Client: How does a binder cover a site where greasy side chains lie beside charged groups and exposed backbone? The target is an AfsR/SARP family transcriptional regulator from Micromonosporaceae, and the binder is a 90-residue minibinder.

Target sequence: MTVQFRVLGPPEVVRNGRVVPLGGPKQQALLALFLLRPNRFVAAGWLVDALWDARPPASAQTTLRTYVAGLRRAVEPQRSHREPARVLRSHPRGYELRVDADAVDADGVLGG

Starting binder: MSSKKEAKYLKKIGRSFFELLINTEKDKKKGSFAFSLFEKAIESGSEKELDAVIKKLEKLAEKSYKSGDNNVGFFFKILARILKLLKEEQ

Consultant: It has to bury the nonpolar surface while giving the polar groups partners, here mainly through its first and fourth helices. All the structures and binding outcomes are computer predictions, not measurements. Each variant is compared with the parent, the best design so far.

Client: Can L20F with E89D be regarded as beneficial?

Consultant: No, it is predicted to be very detrimental, and no reliable complex emerges. In the parent, Leu20 on the first helix nestles against the target's Pro11, Pro25, Gln28 and Ala29, while Glu89 on the fourth forms a salt bridge with the target's Arg40. A phenyl ring may be too bulky there, but the two substitutions aren't separated.

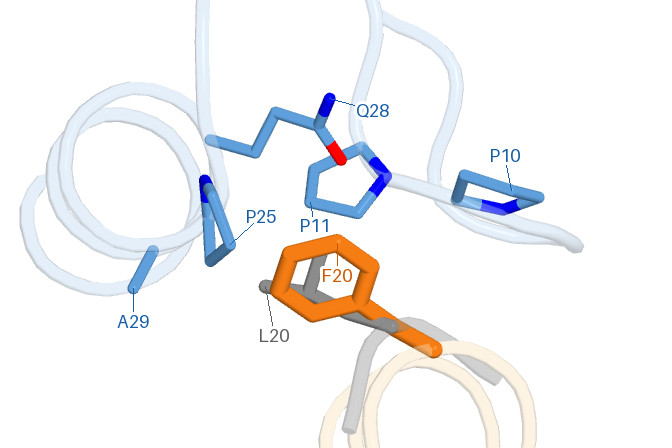
L20F beside the target's Pro10, Pro11, Pro25, Gln28 and Ala29, with the old side chain gray, the new one orange and target residues blue. Only one of the repeated predictions is pictured each time, with dashes for its possible hydrogen bonds; only those that persist from model to model count as bonds in the text.

Client: Does the K4R, I82V variant outperform the parent?

Consultant: No, predicted performance is on par, so the parent stays. Neither lysine nor arginine at binder position 4 settles against the target. Val82, on the fourth helix, meets the target's Leu36 as isoleucine does, which suggests a slightly smaller branched side chain suffices.

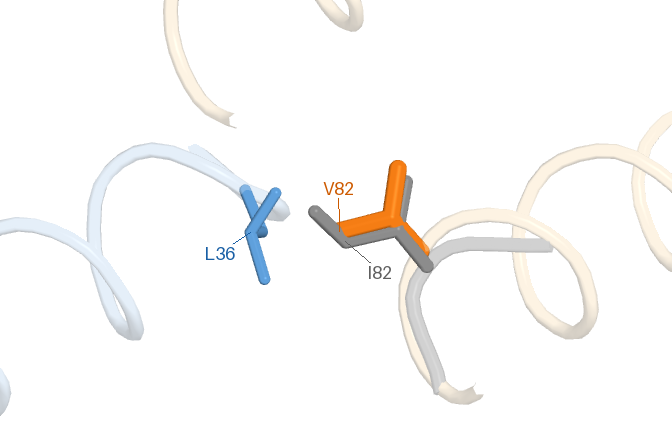
I82V beside the target's Leu36.

Client: Do I78K and E89I strengthen the binder's hold?

Consultant: No, predicted binding gets much weaker. The binder's Ile78 only grazes the target's Leu33 and Ala50, whereas lysine hydrogen-bonds to the Ala50 backbone and pairs with Asp53. Ile89, though, gives up the bridge to the target's Arg40. That loss, or the cost of placing a charge near nonpolar surface, may outweigh the new bonds.

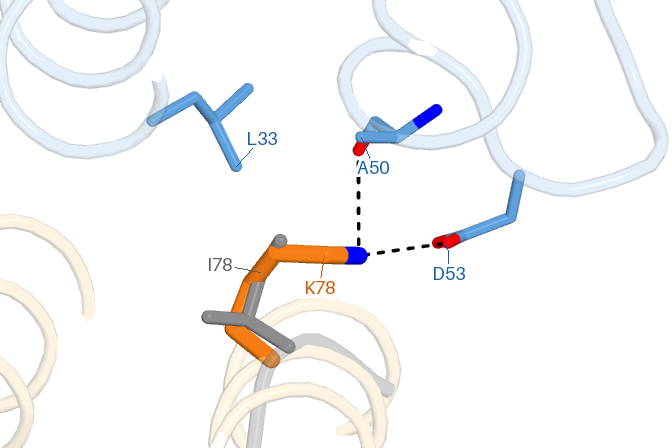
I78K with the target's Leu33, Ala50 and Asp53.

Client: How would you categorise Y65F with F74G?

Consultant: As strongly affinity-reducing in the prediction. On the third helix, Phe65 rests against the target's Asp53 just as tyrosine does. On the fourth, glycine removes the ring that covers the target's Ala29 and Leu51. Lost packing and a floppier helix are plausible causes, though the missing tyrosine hydroxyl could matter too.

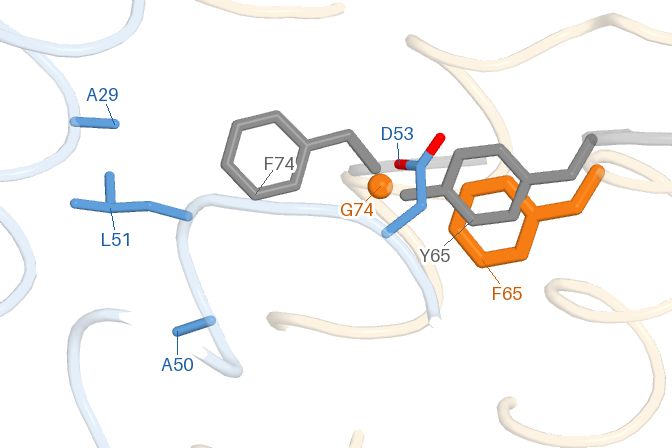
F74G and Y65F with the target's Ala29, Ala50, Leu51 and Asp53.

Client: What's the likely effect of K4M, L20D and Y65D?

Consultant: Likely a large loss in binding, with no dependable placement of the binder. Asp20 would bring a charge to the target's largely nonpolar patch around Pro11, and Asp65 would face a like charge in the target's Asp53. Either could be costly. The binder's Lys4 has no lasting contact to lose.

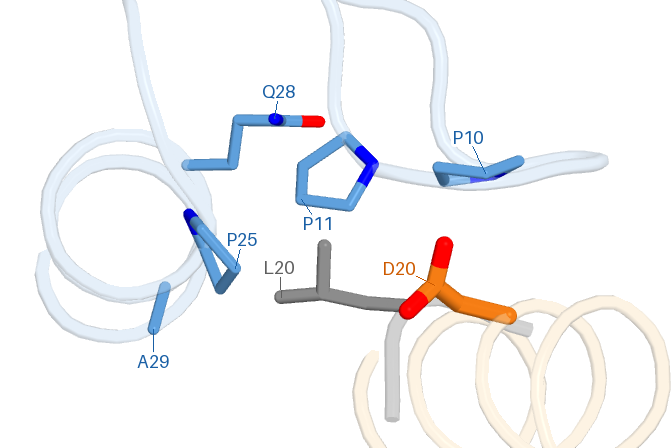
L20D, overlaid on the earlier design's pose, near the target's Pro10, Pro11, Pro25, Gln28 and Ala29.

Client: Would K12E, R81W and E89R hurt the binder's grip?

Consultant: Yes, they are expected to weaken it greatly. Binder position 12, on the first helix, shifts from the target's Ala106 to Leu8. Trp81, on the fourth, adds contact with the target's Trp46 but loses arginine's hydrogen bond to the Asp49 backbone. Arg89 bonds to the target's Leu36 backbone instead of pairing with Arg40. I infer that the charges now match poorly.

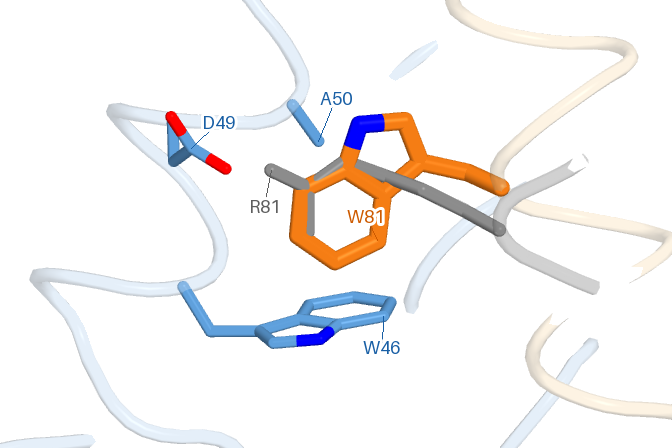
R81W against the target's Trp46, Asp49 and Ala50.

Client: Are K12E, E19L and L85S beneficial together?

Consultant: No, they are predicted to be detrimental. The binder's Glu12 touches the target's Leu8 and Ala106, and Leu19 lies over Gly9 and Pro10 as glutamate does. The clearest loss is on the fourth helix, where Leu85 fits against the target's Leu36, Arg37 and Trp46, while serine merely brushes Arg37. It is probably too small and polar for that spot.

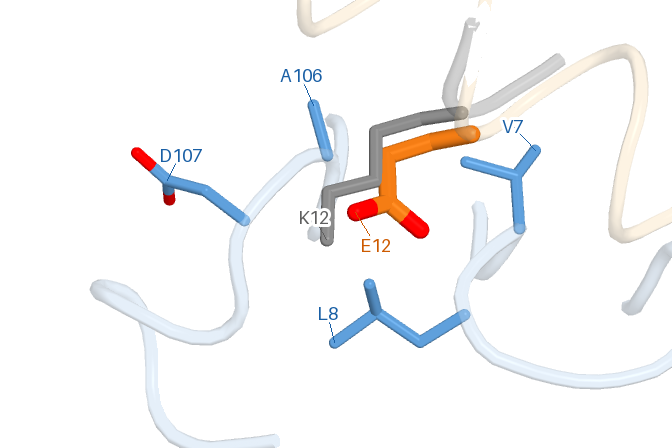
K12E near the target's Val7, Leu8, Ala106 and Asp107.

Client: Is it fair to say L20V with R81K outperforms the parent?

Consultant: No, it underperforms badly in the prediction. The binder's Lys81 gains a salt bridge with the target's Asp49 and contact with Trp46, in place of arginine's backbone hydrogen bond. But the shorter Val20 no longer reaches the target's Ala29, and valine suits a helix less well than leucine.

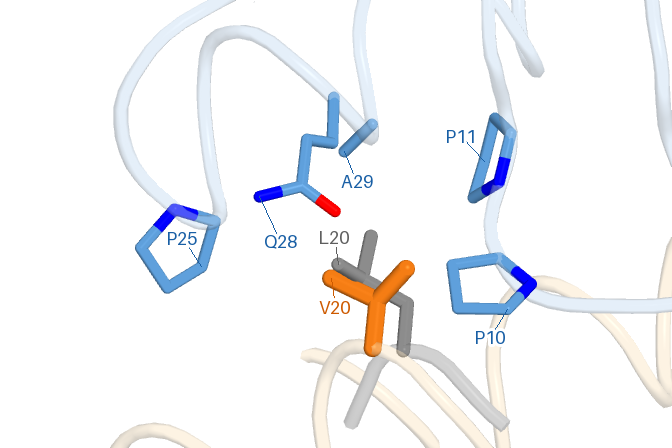
L20V with the target's Pro10, Pro11, Pro25, Gln28 and Ala29.

Client: Does L20G with R81K strengthen binding?

Consultant: No, modelled binding gets far weaker. Lys81 again pairs with the target's Asp49, but Gly20 only skims the target's Pro10 and Gln28, leaving leucine's niche empty. Since both this variant and the previous one change both positions, they can't settle which is responsible.

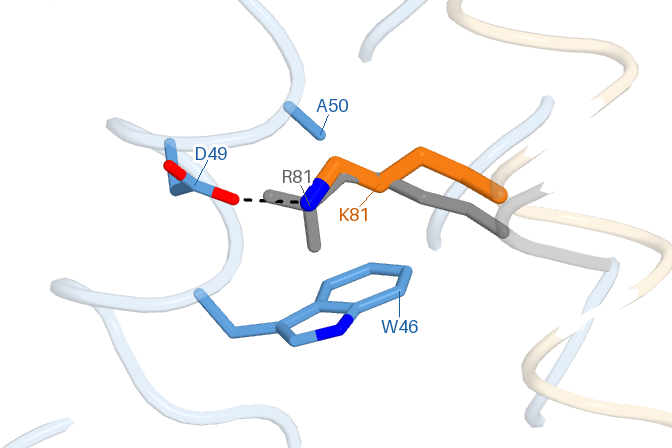
R81K beside the target's Trp46, Asp49 and Ala50.

Client: Where do Y9W and Y65F fall: enhancing, reducing or neutral?

Consultant: Predicted to be sharply affinity-reducing. On the first helix, Trp9 keeps tyrosine's hydrogen bond to the target's Leu35 backbone and its packing with Leu35, Val104 and Ala106, and adds Val7 and Leu110. Phe65 still meets the target's Asp53. The contacts don't explain this loss, although Y65F is shared with an earlier large drop.

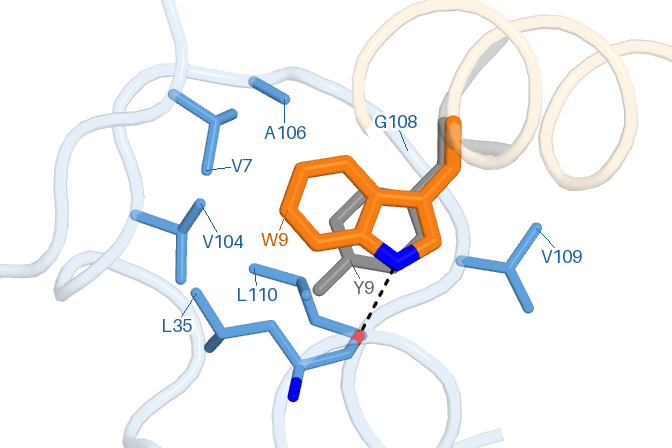
Y9W among the target's Val7, Leu35, Val104, Ala106, Gly108, Val109 and Leu110.

Client: What should we expect from E43L with R81K?

Consultant: Likely a gain in binding, and this becomes the parent. Lys81 pairs with the target's Asp49 and lies along Trp46 and Ala50, suiting a side chain with a nonpolar stem and charged tip. Position 43, on the binder's second helix, stays off the target but might contribute indirectly, so the credit is shared. The result also points to position 20 as the trouble in the earlier R81K variants.

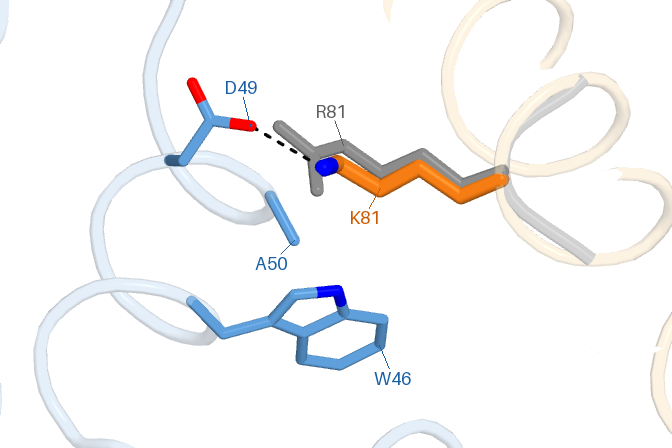
R81K with the target's Trp46, Asp49 and Ala50.

Client: Would L20M, K77L and K81L hurt the grip?

Consultant: Yes, they are predicted to weaken it severely, leaving no credible complex. The parent's Lys77, on the fourth helix, hydrogen-bonds to the backbone of the target's Asp49 and Trp52, and Lys81 supplies the Asp49 salt bridge. Leucine side chains can do neither. Met20 also alters the packing by the target's prolines, so the cause is uncertain.

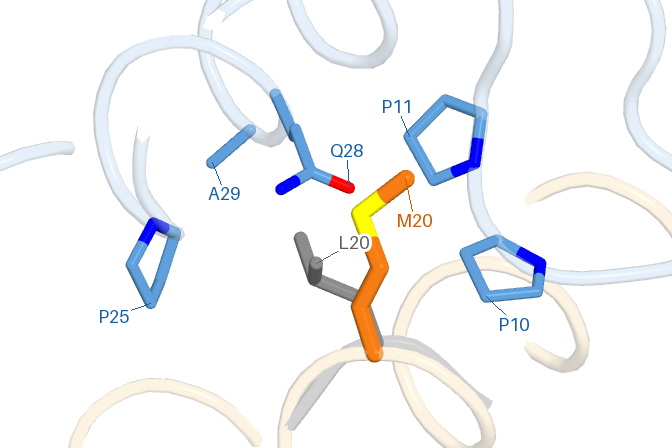
L20M, superimposed on the earlier design's pose, near the target's Pro10, Pro11, Pro25, Gln28 and Ala29.

Client: Can F17L with L85I be counted as beneficial?

Consultant: No, it is inconsequential in the prediction, and neither is kept. On the first helix, Leu17 retains the target's Ala29 and Ala32 but loses Leu33, which the binder's Ile78 now contacts, perhaps compensating. Ile85 preserves the packing with the target's Leu36, Arg37 and Trp46.

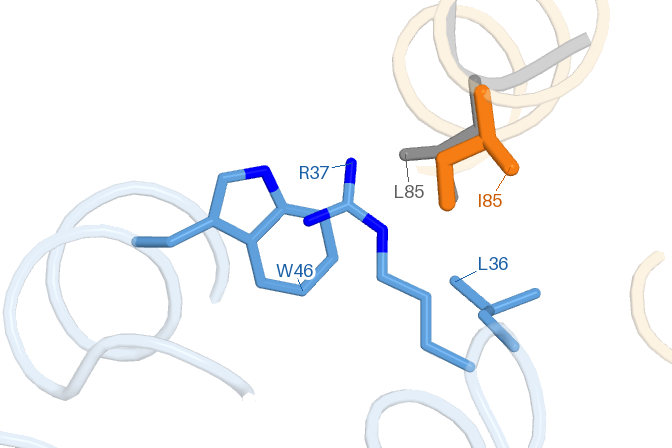
L85I against the target's Leu36, Arg37 and Trp46.

Client: Does the S16T, L21E, K81E variant beat the parent?

Consultant: No, it is predicted to fall far short, without a trustworthy binding mode. The parent's Ser16, on the first helix, sits against the target's Val7 and bonds to the Gly9 backbone, where threonine might crowd it. Glu21 would put a charge near the target's Pro25, which leucine just grazes. Glu81 would presumably repel the target's Asp49.

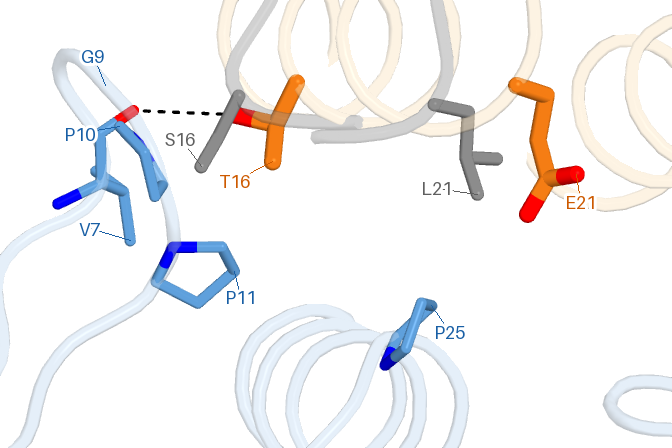
S16T and L21E near the target's Val7, Gly9, Pro10, Pro11 and Pro25.

Client: Do E19I, L85I and E89D strengthen the hold?

Consultant: Yes, they strengthen predicted binding, and all three pass into the new parent. Each keeps its target partners: Ile19 has Gly9 and Pro10, Ile85 has Leu36, Arg37 and Trp46, and Asp89 has Arg40. The binder's Lys77 also gains a hydrogen bond to the target's Ala50 backbone. Isoleucine may suit the proline surface better than glutamate, but no substitution is isolated. E89D is evidently tolerated here, casting suspicion on L20F in their earlier pairing.

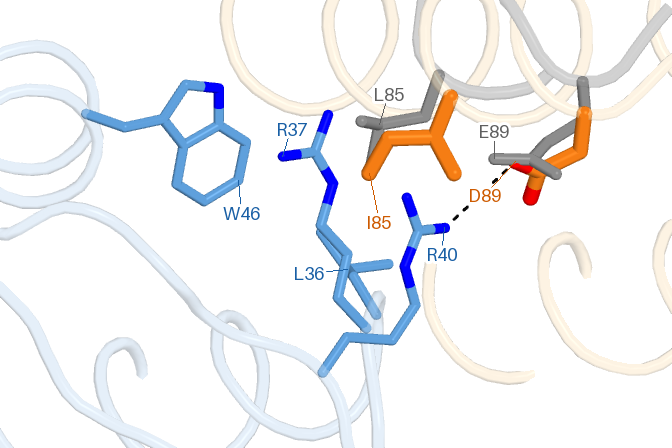
L85I and E89D with the target's Leu36, Arg37, Arg40 and Trp46.

Client: How would you classify Y9T with K77R?

Consultant: As markedly affinity-reducing, by prediction. Thr9 loses tyrosine's packing on the target's Leu35 and Val104 and its backbone hydrogen bond, probably for lack of reach. Arg77 keeps the bond to the target's Asp49 backbone and adds a salt bridge there, but drops the bonds to Ala50 and Trp52. Lysine's compact tip may fit that cluster of carbonyls better.

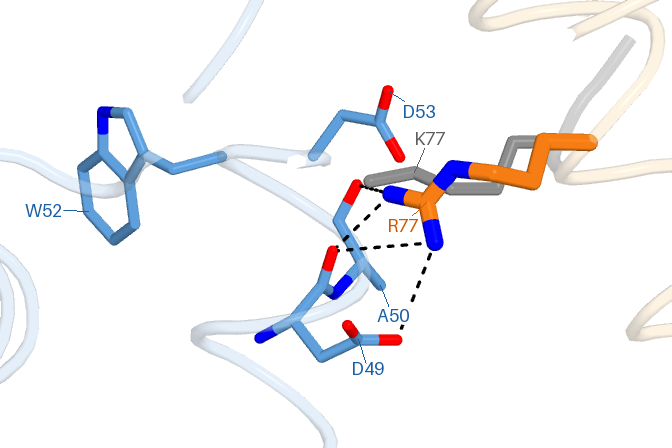
K77R beside the target's Asp49, Ala50, Trp52 and Asp53.

Client: What's the likely effect of L20M with I82V?

Consultant: Likely a loss in binding, so the parent stays. Met20 still meets the target's Pro11, Gln28 and Ala29, and Val82 still meets Leu36, so the contacts offer no explanation. Since I82V appears in an earlier neutral variant, I suspect flexible methionine fits less snugly than leucine.

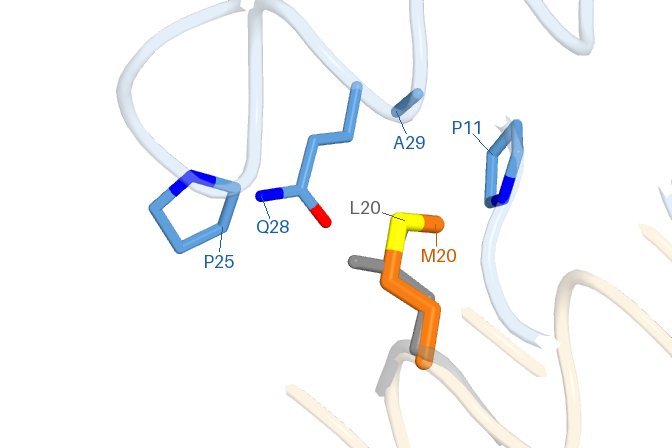
L20M with the target's Pro11, Pro25, Gln28 and Ala29.

Client: Which design comes out best overall?

Consultant: The one carrying E19I, E43L, R81K, L85I and E89D. Its predicted binding is far better than the starting design's, and its interface is modelled with confidence.

Final binder: MSSKKEAKYLKKIGRSFFILLINTEKDKKKGSFAFSLFEKAILSGSEKELDAVIKKLEKLAEKSYKSGDNNVGFFFKILAKILKILKEDQ

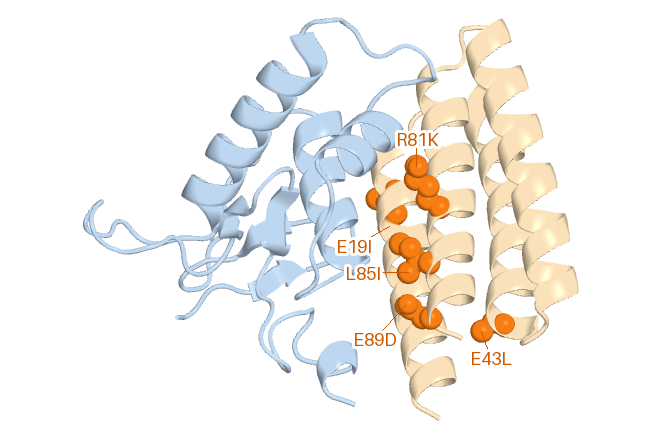
The whole final complex, with the target pale blue, the binder pale orange and side chains that differ from the start as orange spheres.

Client: So what does this target want from a binder?

Consultant: The predictions favor a nonpolar center with matched charges at its edge, though substitutions always come in groups, so single preferences are inferred. On the binder's first helix, they favor leucine at 20, where every variant with a replacement fares worse. Tyr9 offers reach and a hydrogen bond, Ile13 covers the target's Val7 and Leu36, and little Ser16 bonds to its Gly9. Position 17 takes phenylalanine or leucine, and isoleucine serves at 19.

On the third helix, they favor keeping Tyr65. On the fourth, they favor Phe74's ring and branched nonpolar side chains at 82 and 85, around the target's Leu36. Lys77 serves the target's backbone carbonyls and Lys81 its Asp49, while the binder's Glu88 and Asp89 pair with Arg37 and Arg40.

They argue against shrinking the nonpolar anchors, putting charge among them, or removing or reversing the paired charges. Extra contacts alone are no assurance of better predicted binding.